# Mutating a minibinder against a Youngiibacter transcription activator

The target is the transcription activator, effector binding protein from Youngiibacter, or possibly one domain of it.

Target sequence: MAEISLKEIEEFPVLMIRRRTSLSGLKEAIGDGFMKIANYLEYLGESPGGAPYVAYYNNEMDDLDIEIGFPVVSPLPGQGTIHSSKVKAFTAVECLYKGPYSKFSEIYGEMMKWMEYHDLSPAGAYYETYLNSPGEIPESELLTLIRISVK

Starting binder: KKMTVKEVIRELIDEQLELINQVKDEDELEELKDKFEDYIEEFLEENAEKNDLDEDEVEHVREVGKPALSILVRQFMLRQ

In silico complex, binder last:
Amino acid sequence: MAEISLKEIEEFPVLMIRRRTSLSGLKEAIGDGFMKIANYLEYLGESPGGAPYVAYYNNEMDDLDIEIGFPVVSPLPGQGTIHSSKVKAFTAVECLYKGPYSKFSEIYGEMMKWMEYHDLSPAGAYYETYLNSPGEIPESELLTLIRISVK
Amino acid sequence: KKMTVKEVIRELIDEQLELINQVKDEDELEELKDKFEDYIEEFLEENAEKNDLDEDEVEHVREVGKPALSILVRQFMLRQ
């Protein structure tokens, strides 16, 4: 069973793409965004400061408001659709989940029941950080850091 | 046996996970996406009076349950 806990997350600088997509376009939008930012970091001769993430800022499945990004060690300049930004400090319920992506609904369900038990409400942002990559390792070894902002 | 509002929310989440897990094809998945708010209202029609939930508690179920159900459906659909 994945451990669920409440965390204070400090602000960190990012390179990111903010865009809208339907649910059907979501996988492609995420993949394209990660590739663009990874290629730009390589062009700059920089390493990422951490694993890539997606942030979800609404739940409108036909018009999702998403942020696709990489943390950086220090602020870097943007280019085109890639923006220099930061994730502001926030309080989140956090779960470091080890396992296949096919089980994310169950993990979110457990996190939301945990939040209700602790009288915490979603604040509107949902973060997924992909700590390792599919295709190179078994699905049972995938690591995803899930954060639900709370109030 | 009468449930508290917290137990009602837990039951809602468990029922929606079960519904998602029973989806057989893309047509049923699209219907679930299109109707998830209807499922919350149907759940409340069955459970609010039975458990003596007042109007504030019913609204709390909606306020927590709608984002929760939307996220569950999104994550299931994304990982298909």

All structures and outcomes here are computed predictions, and none has been tested experimentally.

## Round 1: S70K

Ser70, on the binder's third helix, rests against the target's Asn59 and hydrogen bonds to its backbone. With lysine here, predicted binding is improved.

Lys70 gives up that hydrogen bond but stays against Asn59, reaches Met61 and forms a salt bridge with Glu60. A long, positive side chain probably suits this acidic target loop. S70K is carried forward.

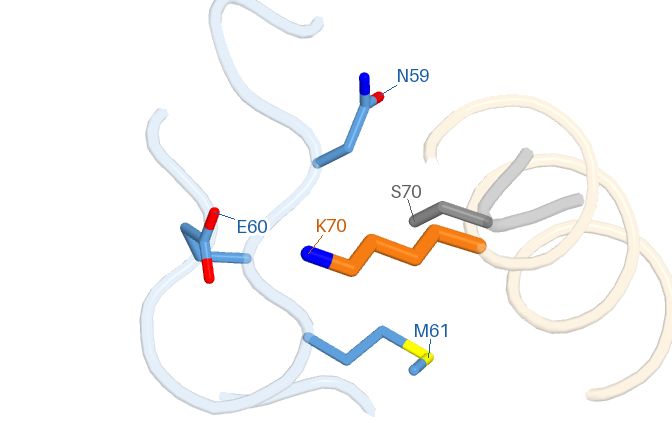
S70K beside target Asn59, Glu60 and Met61, with the old side chain in gray, the new one in orange and target residues in blue. Throughout, dashed lines are the polar contacts of just the one model drawn; the text goes by what most predictions agree on, which may be fewer bonds.

## Round 2: K6H

Lys6, on binder helix 1, lies against target Glu116, hydrogen bonds to the backbone of Tyr117 and pairs with Asp119. Histidine leaves predicted binding essentially unchanged.

His6 engages only Glu116, now with a hydrogen bond, which may offset the lost interactions. Lys6 stays.

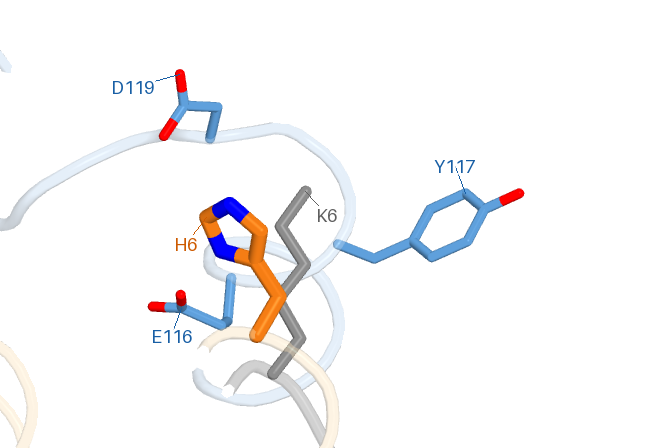
K6H with target Glu116, Tyr117 and Asp119.

## Round 3: F36S and A68D

Phe36 on binder helix 2 contacts target Met61, and Ala68 on helix 3 contacts target Met112. Changing them to serine and aspartate lowers predicted affinity.

Ser36 has no lasting contact with the target, while Asp68 still sits against Met112. Removing an aromatic contact and pressing a charge against methionine could each be costly, and this round cannot separate them. Neither is kept.

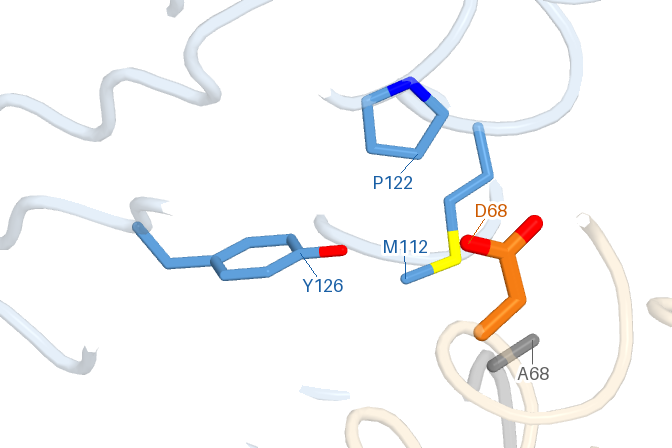
A68D with target Met112, Pro122 and Tyr126.

## Round 4: R74F

Arg74 extends from binder helix 3 to the target's Leu23, Leu26, Tyr56 and Leu64. Phenylalanine in its place gives a predicted loss.

The ring contacts Tyr56, Met61 and Leu64 but misses Leu23 and Leu26, and binder Gln75 loses its hydrogen bond to target Glu128. Even in these hydrophobic surroundings, arginine's reach and polar tip seem to fit better than a rigid ring. Arg74 is retained.

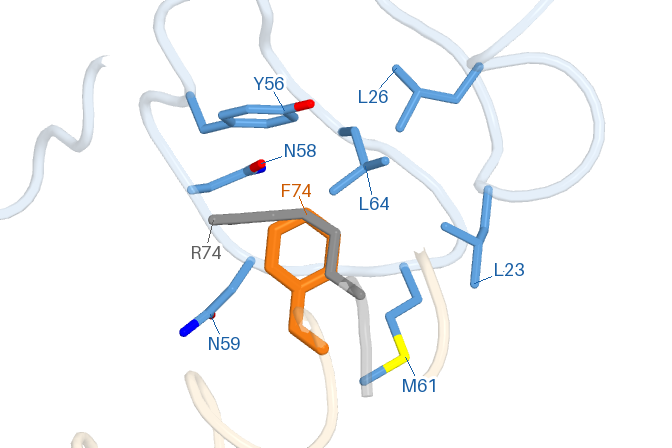
R74F among target residues including Leu23, Leu26, Tyr56, Met61 and Leu64.

## Round 5: V64H

Val64, on binder helix 3, only grazes target Glu116. The histidine variant is inferior by the score and is dropped.

His64 makes only marginal contact with target Glu116 and Ser121. Elsewhere, binder Leu72 loses target Met112 and binder Arg74 loses target Leu26. The larger side chain may shift the helix, though its own contacts explain little.

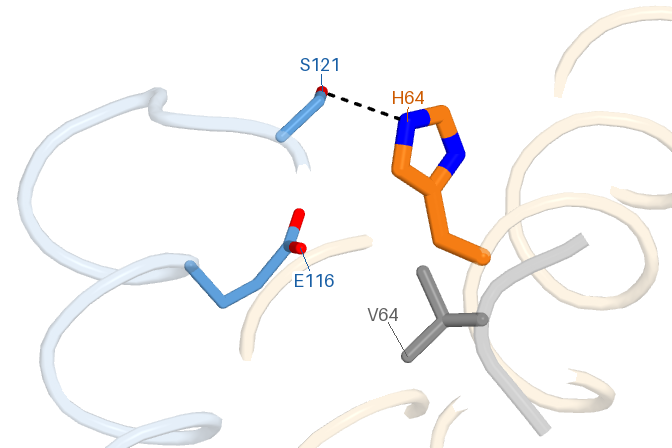
V64H near target Glu116 and Ser121.

## Round 6: H60Y

His60, on binder helix 3, lies against target Glu116 and hydrogen bonds to it. Predicted binding is reduced with tyrosine.

Tyr60 hardly contacts the glutamate, and the hydrogen bond is gone. Histidine likely places a donor at a distance that the longer tyrosine cannot match, so His60 stays.

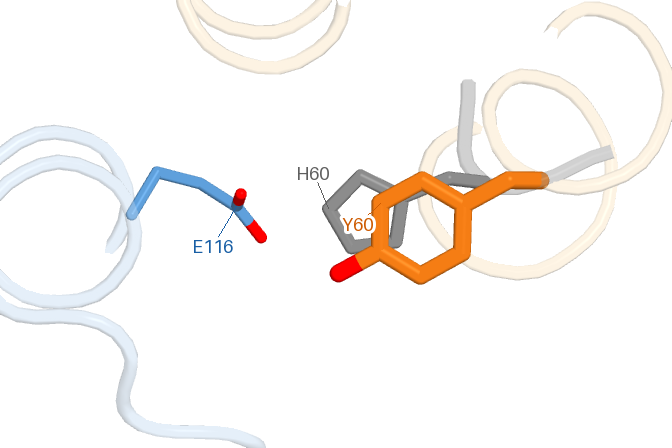
H60Y next to target Glu116.

## Round 7: I13D and K70S

Ile13, on binder helix 1, nestles against target Gly109, Met112 and Lys113, while Lys70 on helix 3 engages target Asn59, Glu60 and Met61. Aspartate at 13 with serine at 70 produces a large predicted loss.

The binder can no longer be placed reliably on the target. K70S simply restores the starting residue, with which the binder had a defined interface, so I13D is the likely cause of the collapse. It would bury a charge where a hydrophobic side chain meets the target helix. Both mutations are discarded.

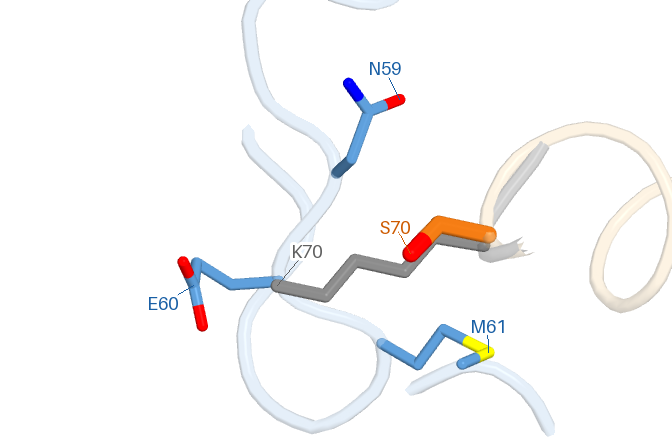
K70S with target Asn59, Glu60 and Met61.

## Round 8: E30N and P67E

Glu30, on binder helix 2, makes no consistent target contact, and Pro67 on helix 3 just brushes target Asn59. With asparagine and glutamate in their places, predicted affinity is higher.

Glu67 hydrogen bonds to target Asn59 and Tyr126, while Asn30 stays out of the interface. The new bonds, and perhaps the removal of a proline from a helix, offer a plausible explanation, but neither mutation is tested alone. Both join S70K in the best design so far.

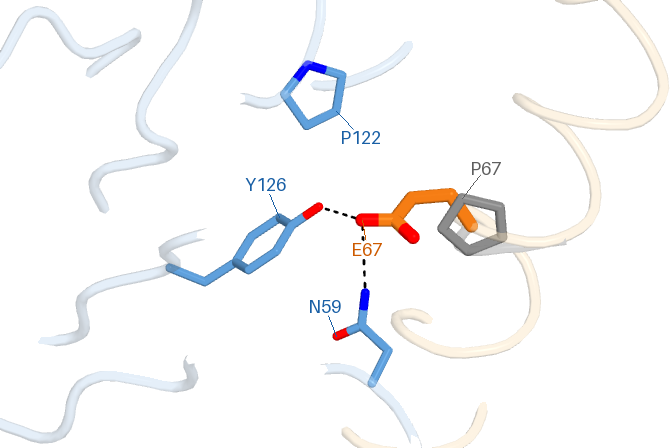
P67E with target Asn59, Pro122 and Tyr126.

## Round 9: K70R and R74H

On binder helix 3, Lys70 contacts target Asn59 and Met61 and pairs with Glu60. Binder Arg74 now lies against target Leu23, Tyr56 and Leu64 and hydrogen bonds to Asn59. Changing them to arginine and histidine sharply reduces predicted binding.

Arg70 keeps only Asn59. His74 loses Leu23 and Asn59 and hydrogen bonds to target Tyr126, which loses its contacts with binder Glu67 and Ile71. The missing salt bridge and the rearrangement around Tyr126 may both contribute. The pair is rejected.

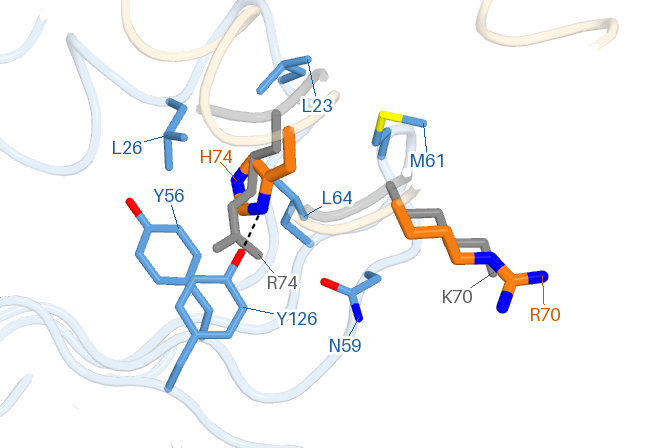
K70R and R74H among target residues including Leu23, Tyr56, Asn59, Met61, Leu64 and Tyr126.

## Round 10: L72F

Leu72, on binder helix 3, contacts target Ser105, Tyr108 and Met112, and its backbone hydrogen bonds to Ser105. Phenylalanine brings a predicted gain.

Phe72 lies over Ser105 and Gly109, giving up the other interactions. Glycine has no side chain, so it probably leaves a shallow hollow in the target helix that a flat ring can cover. New hydrogen bonds also link binder Asn21 to target Glu106 and binder Arg74 to target Tyr108. L72F is carried forward.

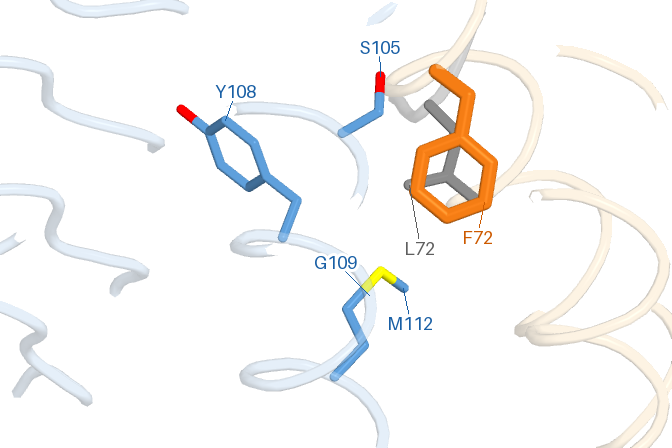
L72F with target Ser105, Tyr108, Gly109 and Met112.

## Round 11: V23Y

Val23 sits in the loop after binder helix 1, with no persistent target contact. Predicted affinity is lower with tyrosine.

Tyr23 does not engage the target either, so the contacts do not explain the result. An effect on the binder's own fold is possible. Val23 remains.

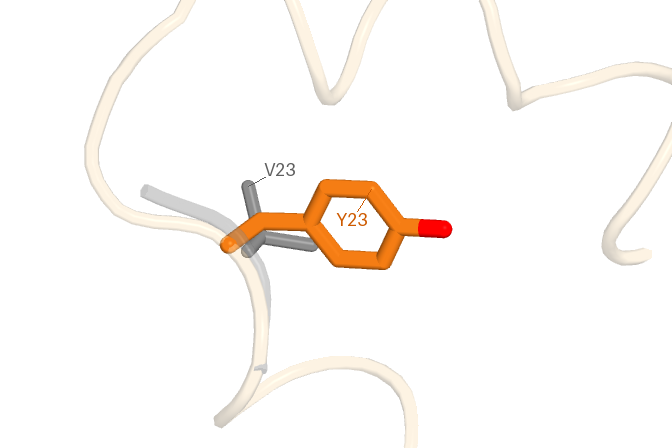
V23Y, with no target residue close enough to be shown.

## Round 12: L29A

Leu29, on binder helix 2, also lies outside the interface. Trimming it to alanine makes little difference to predicted binding.

Ala29 gains no contact. The hydrogen bond from binder Arg74 to target Tyr108 disappears, which suggests that this bond is not decisive alone. The mutation is not adopted.

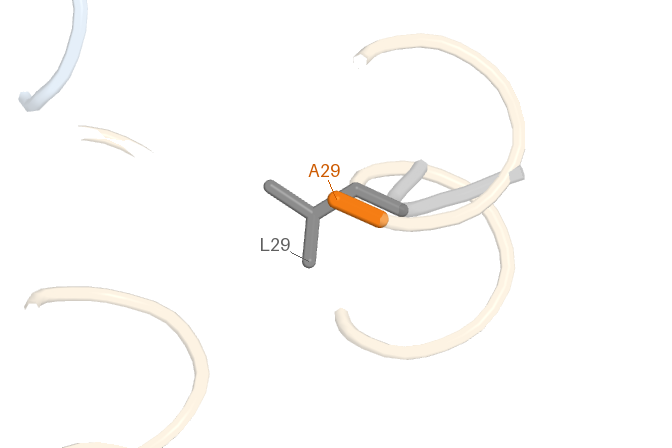
L29A, with no target residue near enough to appear.

## Round 13: Q75K

Gln75, on binder helix 3, rests against target Phe104 and Tyr108 and hydrogen bonds to Glu128. The lysine variant is inferior by the score to the best design so far.

Lys75 keeps the aromatic contacts and forms a salt bridge with Glu128. However, binder Lys70 loses its bridge to target Glu60, and binder Arg74 its bond to Tyr108. The new charge pair may not repay those losses and the cost of partly burying lysine among aromatic rings. Gln75 stays.

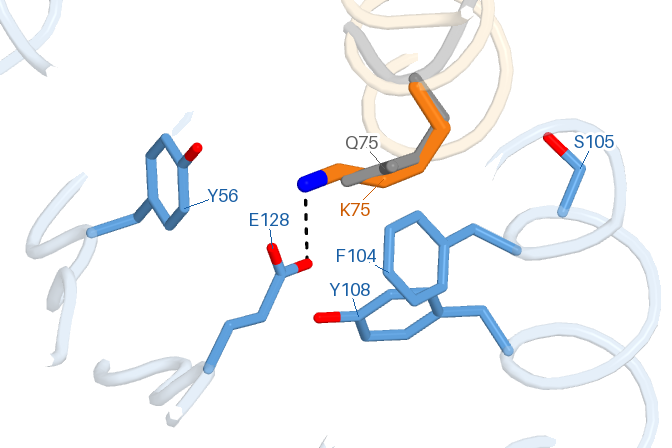
Q75K with target Tyr56, Phe104, Ser105, Tyr108 and Glu128.

## Round 14: I9V and Q75S

Ile9, on binder helix 1, leans on target Glu116, and binder Gln75 contacts target Phe104, Tyr108 and Glu128. When they shrink to valine and serine, predicted binding is about the same.

Val9 still reaches Glu116, while Ser75 keeps only Phe104. Small adjustments may compensate: binder Ile71 regains target Met112, and the backbone of binder Phe72 bonds to target Ser105. Neither mutation is carried forward.

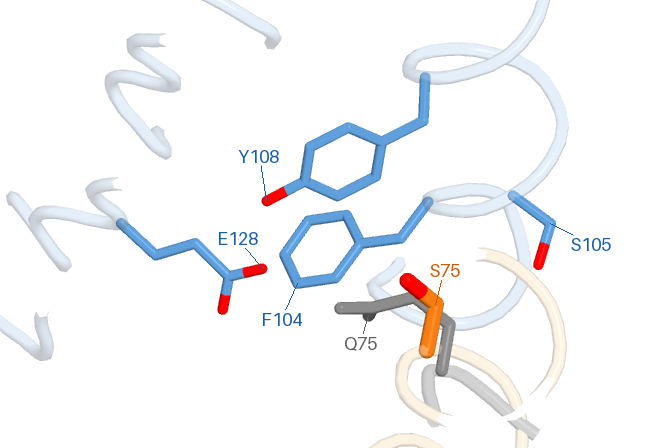
Q75S with target Phe104, Ser105, Tyr108 and Glu128.

## Round 15: Q75S and R79Y

Serine again replaces binder Gln75, the partner of target Phe104, Tyr108 and Glu128. Tyrosine replaces Arg79 at the end of helix 3, which touches target Ser102 and bonds to its backbone. Predicted affinity holds roughly level.

Ser75 makes only glancing contacts, while Tyr79 settles against target Tyr101 and Phe104 and hydrogen bonds to Tyr130. These aromatic contacts may balance the losses, or both positions may simply be tolerant. The best design so far stands.

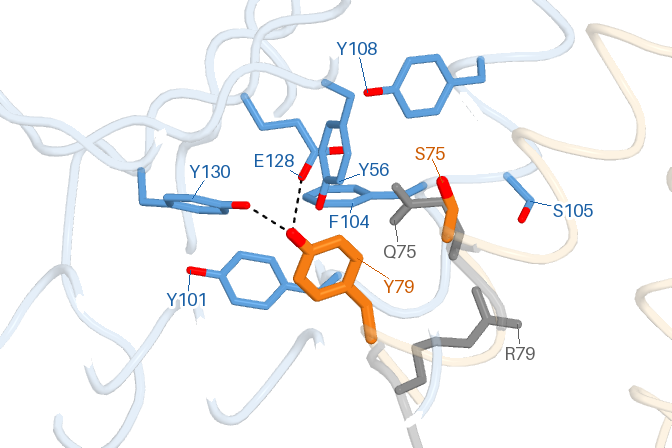
Q75S and R79Y among target residues including Tyr101, Phe104, Tyr108, Glu128 and Tyr130.

## Round 16: R10S and A68S

Arg10, on binder helix 1, lies against target Lys113, bringing like charges together. Ala68 on helix 3 touches target Met112. Serine at both positions yields no clear predicted gain or loss.

Each serine keeps its predecessor's partner, and the positive charge beside Lys113 is gone. Either that repulsion is mild or other effects cancel its relief. Neither serine is kept.

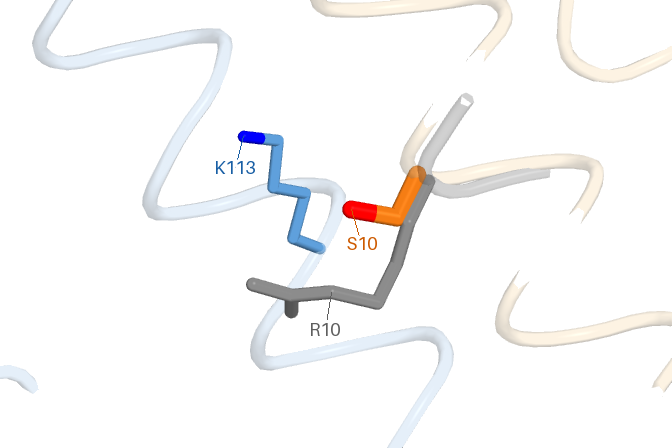
R10S beside target Lys113.

## Round 17: F72Y

Phe72, on binder helix 3, covers target Ser105 and Gly109. Adding a hydroxyl to make tyrosine leaves predicted binding effectively unchanged.

Tyr72 covers the same residues and also reaches target Met112, while binder Glu67 loses its contact there. This fits the idea that the ring is the useful feature. Phe72 stays.

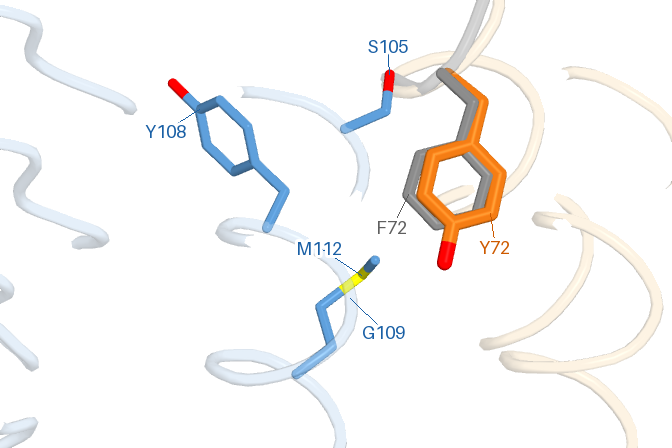
F72Y with target Ser105, Tyr108, Gly109 and Met112.

## The final design

The best design overall comes from round 10 and carries E30N, P67E, S70K and L72F. Its predicted binding is greatly improved over the start, and its interface is modelled with confidence.

Final binder: KKMTVKEVIRELIDEQLELINQVKDEDELNELKDKFEDYIEEFLEENAEKNDLDEDEVEHVREVGKEALKIFVRQFMLRQ

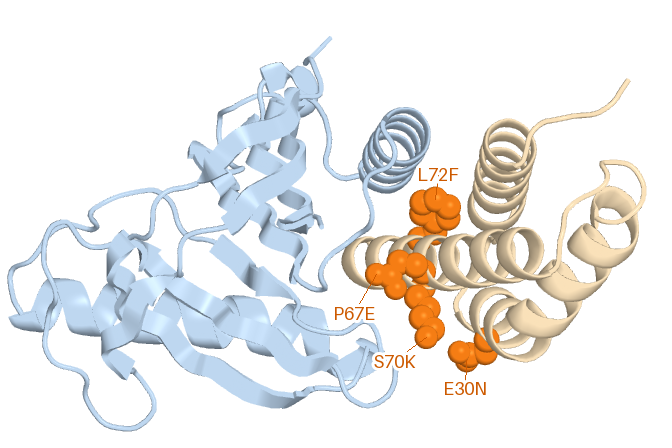
The final complex, with the target in pale blue, the binder in pale orange and the side chains changed by E30N, P67E, S70K and L72F as orange spheres.

## What this target wants from a binder

Binder helix 3 carries most of the interface. The predictions favor lysine at 70 to pair with target Glu60, an aromatic ring at 72 over target Ser105 and Gly109, and arginine at 74 to reach target Leu23, Leu26 and Tyr56 while bonding to Asn59. They also favor histidine at 60 for target Glu116. Glutamate at 67 appears to suit target Asn59 and Tyr126, though it is only tested alongside E30N.

On binder helix 1, the predictions favor keeping hydrophobic Ile13 against target Gly109, Met112 and Lys113. Binder positions 6, 9, 10 and 79 tolerate the replacements tried, and 68 and 75 accept a small neutral serine, although most of that evidence comes from paired mutations.

The predictions argue against aspartate at binder position 13, lysine at 75 despite its salt bridge, phenylalanine at 74, and the bulkier residues tried at 23, 60 and 64. They also disfavor F36S with A68D, and especially K70R with R74H. Overall, they favor charged side chains that reach polar partners, and uncharged ones where the binder presses against the target's helix from Phe104 to Met112.